# Substitutions in an antibody Fv against a DUF3575 protein

A glutamate in one of the target's loops meets both chains of the starting antibody, with a phenylalanine from one against it and an arginine from the other pairing with its charge. The target is a DUF3575 domain-containing protein from a Marinimicrobia bacterium. All structures and binding outcomes here come from computation rather than measurement.

Target sequence: MKRMIFIMALSLPVAQGQLIKLLPSWTTYSSKGLFDHRGGFSFYSVSKVRSLSEKRQLHLSAGSSLFIHSVTAGMRNDFDSPLSFFNRSYAVTSLALWALPTQTSESMNLRPVASVSLGLEKDLSEKTSLHMGLLIGGSVSGKGSGVDIYPVPTLSYVKRW

Starting Fv: VH: QVQLVQSGSEVKKPGASVTVSCKASGYTKDRDKMHWVRQAPGQGLEWIGWIFLNPGGENYGQKFEDRVSMTRETSISTAYMELRSLRSDDTAVYYCLTYHEFADGMYDYWGQGTLVTVSS VL: DIQMTQSPSTLSASVGDRVTITCRASQTIGNYLAWYQQKPGKAPNILIYKASNINNGVPARFSGGGSGTEFTLTISGLQPDDFATYYCQQDYGRKLTFGQGTKVEIK

Antibody residues are marked HC (heavy chain) or LC (light chain) and numbered sequentially along each chain. Unmarked residues belong to the target. Each round modifies the template, the best design so far, and is compared with it.

## Round 1: HC F52L, H100R and A103I

Adding HC F52L, H100R and A103I should make binding much tighter. In CDR-H3, HC Ile103 keeps alanine's backbone hydrogen bond to Asp123 and its contact with Leu124, while also reaching Phe85 and Lys122, plausibly burying more nonpolar surface. HC Arg100 trades histidine's hydrogen bond to Asp123 for a salt bridge with Glu126. HC Leu52, in CDR-H2, rests against Glu54 as phenylalanine did. The three share the credit and enter the template together.

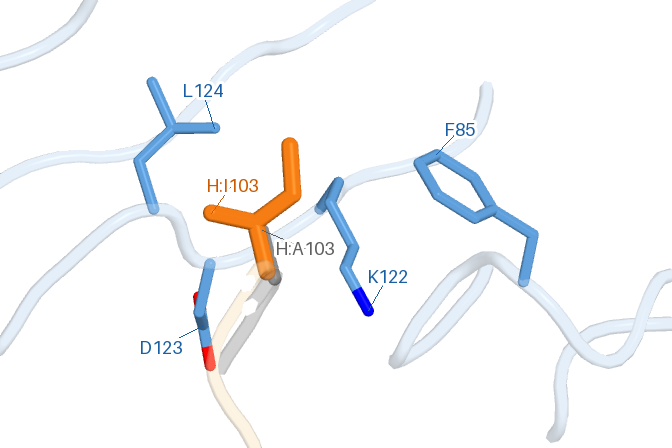
HC A103I beside Phe85, Lys122, Asp123 and Leu124, with the old side chain gray, the new one orange and target residues blue. Dashes in these pictures mark polar contacts in a single prediction; the text counts only contacts that most of the models share.

## Round 2: HC L52K and F102M

The predicted effect of HC L52K and F102M on target engagement is a large reduction. In the template, HC Leu52 contacts Glu54 and HC Phe102 lies along Asp123 to Glu126. The variant cannot be placed reliably, so its contacts offer no explanation. The template stays.

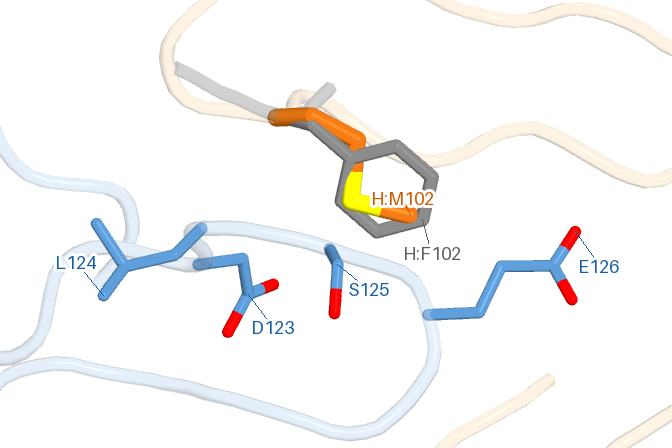
HC F102M beside Asp123, Leu124, Ser125 and Glu126.

## Round 3: HC L52K and R100P

With HC L52K and R100P, binding would probably be severely compromised. The lysine still touches Glu54 and hydrogen-bonds to the Ser53 and Glu54 backbone, but forms no salt bridge. Proline gives up the Glu126 bridge and finds no lasting partner. HC Asp30 and HC Arg31 also lose Ser51, suggesting a disturbance extending into CDR-H1. Neither substitution is kept.

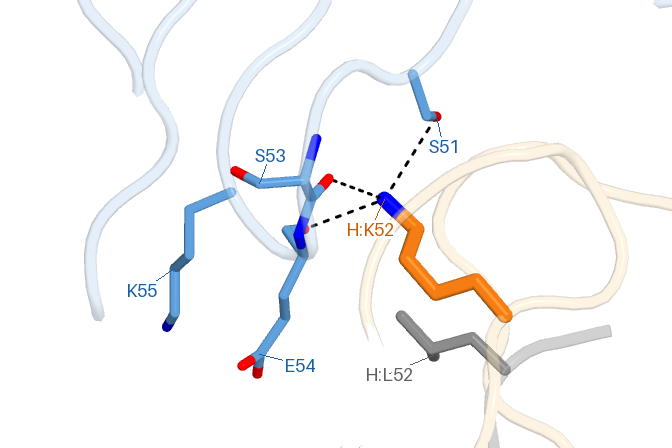
HC L52K beside Ser51, Ser53, Glu54 and Lys55.

## Round 4: HC R100L, HC I103R and LC R94L

The expected effect of HC R100L, HC I103R and LC R94L on affinity is strongly detrimental. The leucines cannot replace the arginines' salt bridges to Glu126 and Glu54, and HC Arg103 would bring positive charge toward Phe85, Leu124 and Lys122. Any of these could matter, but the binding geometry is too uncertain to say. All are dropped.

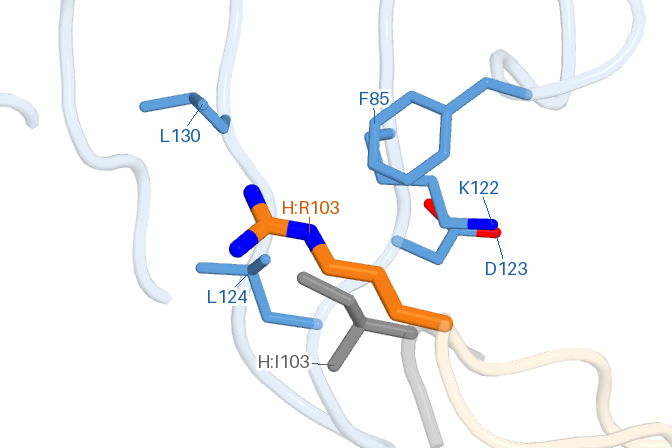
HC I103R, overlaid on the template pose, beside Phe85, Lys122, Asp123, Leu124 and Leu130.

## Round 5: HC L52K and P55N

When HC L52K and P55N are applied, predicted binding weakens sharply. HC Pro55 sits against the strand from Ser51 to Ser53, next to where HC Leu52 meets Glu54. Two polar replacements may cost CDR-H2 both nonpolar contact and rigidity, though no dependable model shows this. The template is unchanged.

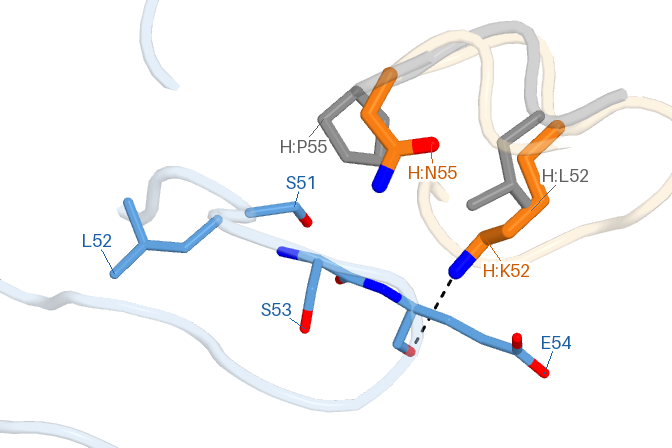
HC P55N and L52K beside Ser51, Leu52, Ser53 and Glu54.

## Round 6: HC T28M and LC N31D

Adding HC T28M and LC N31D should make binding tighter. HC Thr28 hydrogen-bonds to Glu126 and, through its backbone, to Arg160. Methionine holds neither partner, but neighboring HC Tyr27 gains a hydrogen bond to Arg160. In CDR-L1, LC Asp31 keeps asparagine's hydrogen bond to Ser84. The new tyrosine bond may help, although the contacts do not fully explain the gain. Both substitutions join the template.

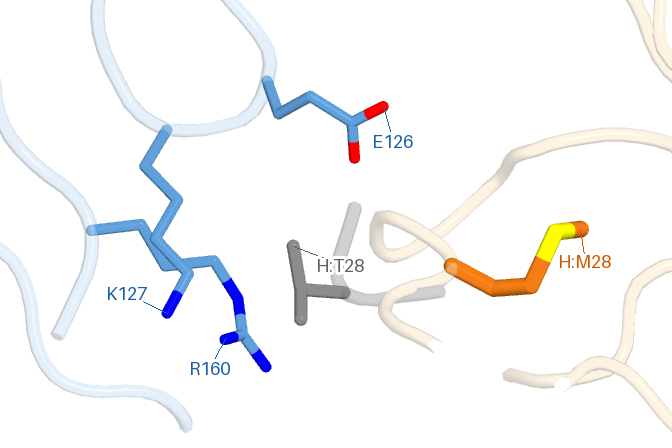
HC T28M beside Glu126, Lys127 and Arg160.

## Round 7: HC R31H and LC K50Y

HC R31H with LC K50Y is predicted to reduce engagement greatly. Despite lying near the like-charged Arg76, HC Arg31 forms a salt bridge with Asp78, hydrogen-bonds to the Glu54 backbone and touches Ser51, Ser53 and Gln57. Histidine is shorter and mostly neutral, so probably cannot do the same. Tyrosine replaces the LC lysine that bonds to the Ser84 backbone. No trustworthy arrangement emerges, and both are discarded.

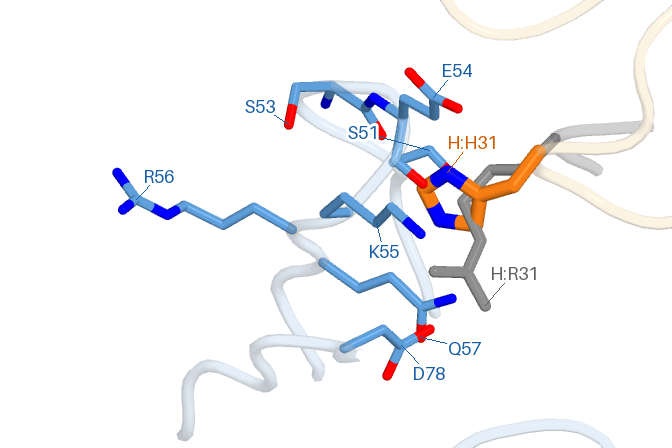
HC R31H beside Ser51, Ser53, Glu54, Gln57 and Asp78.

## Round 8: HC R31Q and R100G

If HC R31Q and R100G were made, binding would probably suffer badly. Glutamine can hydrogen-bond but lacks the charge to pair with Asp78, and glycine has no side chain to offer Glu126. Losing these salt bridges is a plausible cause, though the variant's position on the target is unresolved. The template keeps both arginines.

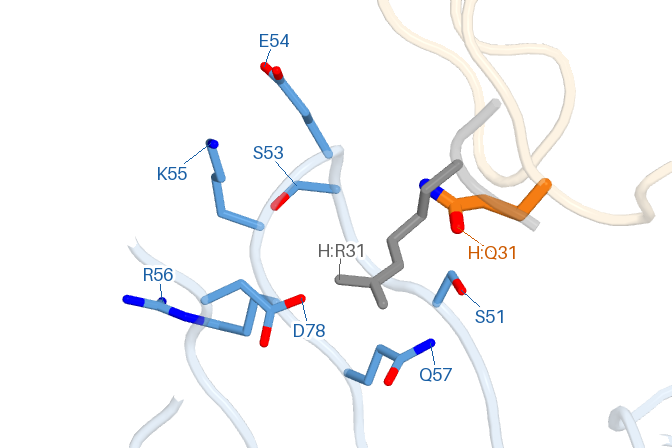
HC R31Q, overlaid on the template pose, beside Ser51, Ser53, Glu54, Gln57 and Asp78.

## Round 9: HC Y27R, LC K50N and LC R94Y

For HC Y27R, LC K50N and LC R94Y, the computed effect on affinity is highly unfavorable. HC Tyr27 lies against Glu126, Lys127 and Arg160, where an arginine might be repelled by the basic side chains. The LC substitutions remove the lysine bonded to Ser84 and the charge paired with Glu54. Without a credible model of the complex, the causes remain open. None carries forward.

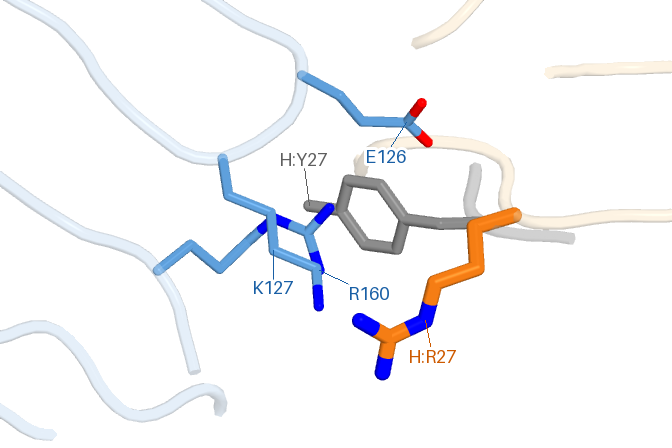
HC Y27R beside Glu126, Lys127 and Arg160.

## Round 10: HC Y27L and D30N

When HC Y27L and D30N are applied, the hold on the target should weaken markedly. Leucine still touches Arg160 but loses tyrosine's hydrogen bond to it and the contacts with Glu126 and Lys127. HC Asn30 keeps aspartate's hydrogen bond to Thr27 but not to Ser51. HC Arg31 also loses Ser51 and its Glu54 backbone bond, so CDR-H1 seems to loosen broadly. The template stands.

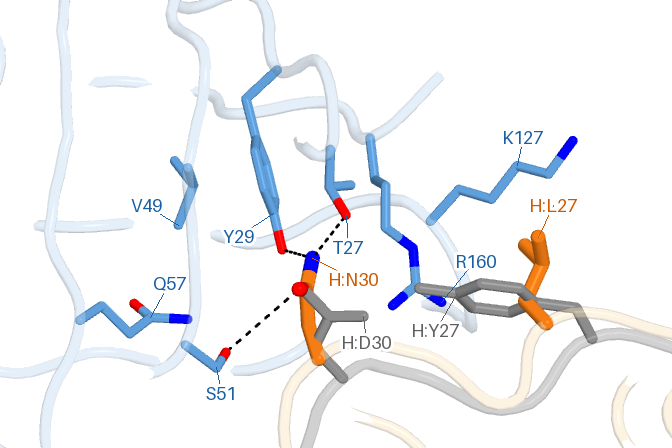
HC Y27L and D30N beside Thr27, Ser51, Lys127 and Arg160.

## Round 11: HC F102R and I103R

Adding HC F102R and I103R should make binding far weaker. These CDR-H3 positions cover Phe85 and the stretch from Lys122 to Glu126 with hydrophobic side chains. Acidic residues lie nearby, but two arginines may be too costly to strip of water here. That is conjecture, since the variant settles into no convincing position. Both are set aside.

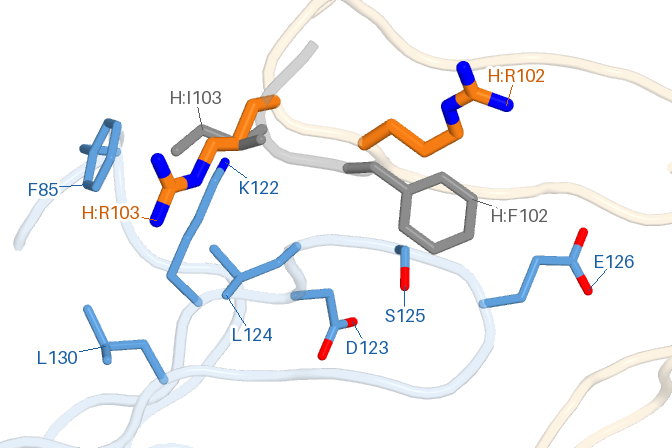
HC F102R and I103R, overlaid on the template pose, beside Phe85, Lys122 to Glu126, and Leu130.

## Round 12: HC Y27W and L52A

Predicted engagement with HC Y27W and L52A falls far below the template's. Tryptophan is larger than tyrosine yet only grazes Glu126 and Arg160, without the hydrogen bond. Alanine appears too short to maintain leucine's contact with Glu54. HC Arg31 also loses Ser51, Ser53 and its Glu54 backbone bond, and now lies near the like-charged Arg88. Neither substitution is retained.

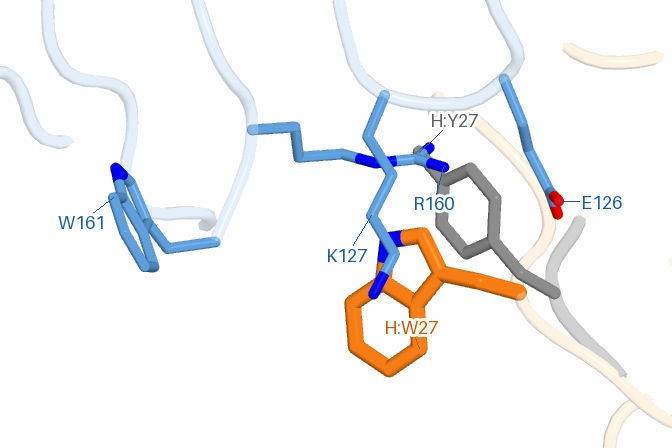
HC Y27W beside Glu126, Lys127, Arg160 and Trp161.

## Round 13: HC R31T and L52V

With HC R31T and L52V in place, binding would probably be greatly impaired. Of arginine's partners, threonine keeps only Glu54, and the Asp78 salt bridge is gone. Valine merely brushes Glu54, and HC Lys33 loses its salt bridge to that residue. Shorter side chains apparently leave this loop poorly held. The template is unaltered.

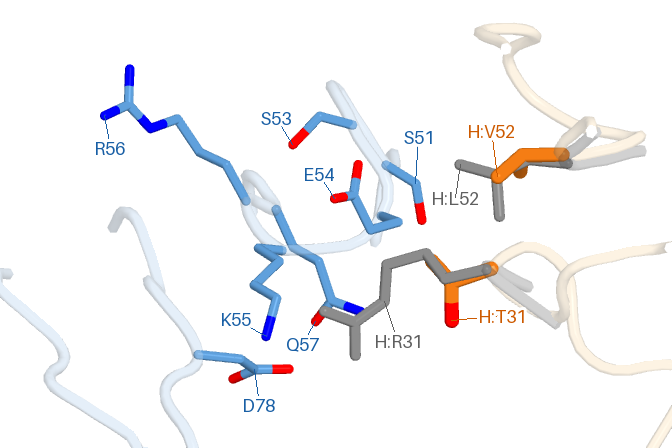
HC R31T and L52V beside Ser51, Ser53, Glu54, Gln57 and Asp78.

## Round 14: HC R31L and LC Y32S

The modelled effect of HC R31L and LC Y32S on affinity is severely detrimental. Leucine offers neither the charge nor the side-chain hydrogen bonding of HC Arg31, whereas LC Tyr32 only skims Asp80 and Ser81. The arginine is therefore the likelier loss, though the variant yields no reliable structure to check. Both are dropped.

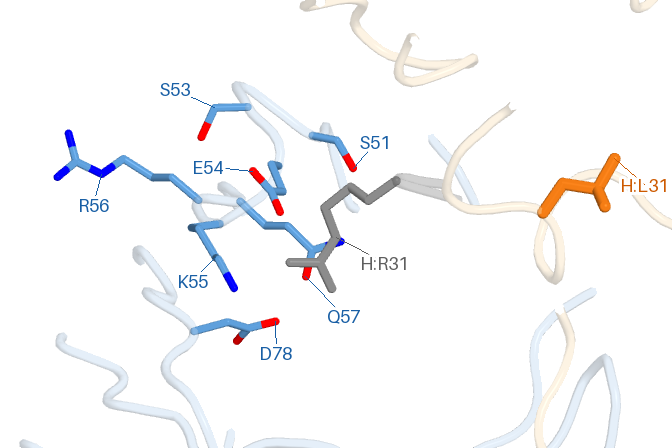
HC R31L, overlaid on the template pose, beside Ser51, Ser53, Glu54, Gln57 and Asp78.

## Round 15: HC L52K, HC I103S and LC R94L

When HC L52K, HC I103S and LC R94L are applied, binding should weaken substantially. Small, polar serine is unlikely to cover Phe85 and Leu124 as isoleucine does, and the other substitutions replace a nonpolar contact and a salt bridge at Glu54. The resulting pose is too doubtful to apportion blame. The template stays.

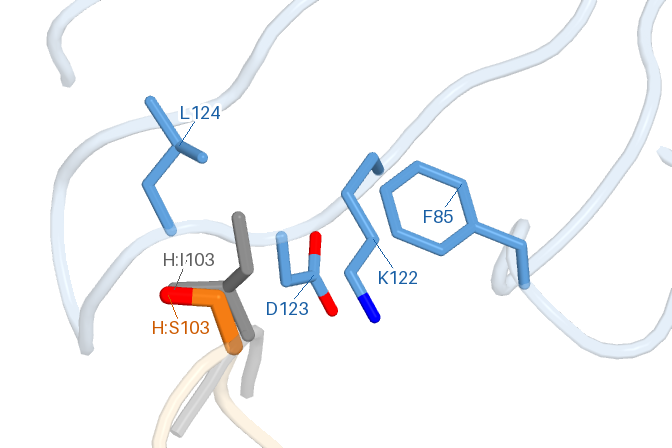
HC I103S beside Phe85, Lys122, Asp123 and Leu124.

## Round 16: HC F102L and LC Y32K

Adding HC F102L and LC Y32K should make binding tighter. Leucine keeps phenylalanine's contacts with Ser125 and Glu126 but releases Asp123 and Leu124. Meanwhile, HC Arg100 nestles against Glu126 and HC Tyr109 gains a hydrogen bond to it, so the smaller residue may let its neighbors settle. LC Lys32 has no steady partner, replacing tyrosine's faint contact with Asp80 and Ser81. The pair is kept, with neither tested alone.

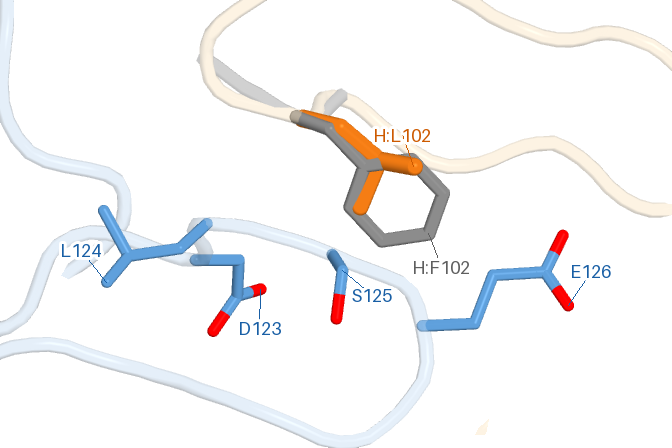
HC F102L beside Asp123, Leu124, Ser125 and Glu126.

## The resulting design

The best design overall comes from round 16 and carries HC T28M, F52L, H100R, F102L and A103I with LC N31D and Y32K. It is predicted to bind far better than the starting Fv, and its interface is modelled with confidence.

Final Fv: VH: QVQLVQSGSEVKKPGASVTVSCKASGYMKDRDKMHWVRQAPGQGLEWIGWILLNPGGENYGQKFEDRVSMTRETSISTAYMELRSLRSDDTAVYYCLTYRELIDGMYDYWGQGTLVTVSS VL: DIQMTQSPSTLSASVGDRVTITCRASQTIGDKLAWYQQKPGKAPNILIYKASNINNGVPARFSGGGSGTEFTLTISGLQPDDFATYYCQQDYGRKLTFGQGTKVEIK

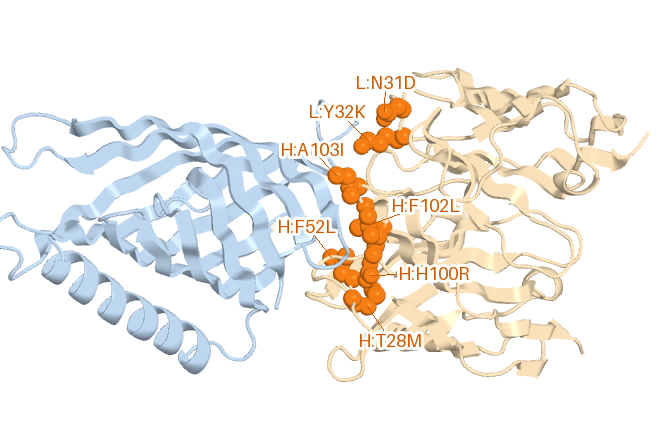
The whole final complex, with the target pale blue, the binder pale orange and side chains that differ from the start as orange spheres.

## What this target wants from a binder

The predictions favor positive charges paired with the target's acidic residues: HC Arg31 with Asp78, HC Lys33 and LC Arg94 with Glu54, HC Lys29 with Asp123, and HC Arg100 with Glu126. HC Glu101 supplies the opposite charge for Lys122.

Between these pairs, they favor well-fitted hydrophobic side chains: HC Leu52 against Glu54, HC Pro55 along Ser51 to Ser53, HC Leu102 by Ser125 and Glu126, and HC Ile103 against Phe85 and Leu124, its backbone bonded to Asp123. HC Tyr27 offers a ring and a hydrogen bond to Arg160, while LC Asp31 and LC Lys50 provide polar partners for Ser84.

The predictions disfavor designs that replace HC Tyr27, HC Arg31, HC Arg100 or LC Arg94, put lysine or a small residue at HC 52, or put arginine or serine at HC 103. A nearby acidic residue is not reason enough to add a positive charge. Because every round combines substitutions, these preferences describe patterns across designs rather than isolated effects.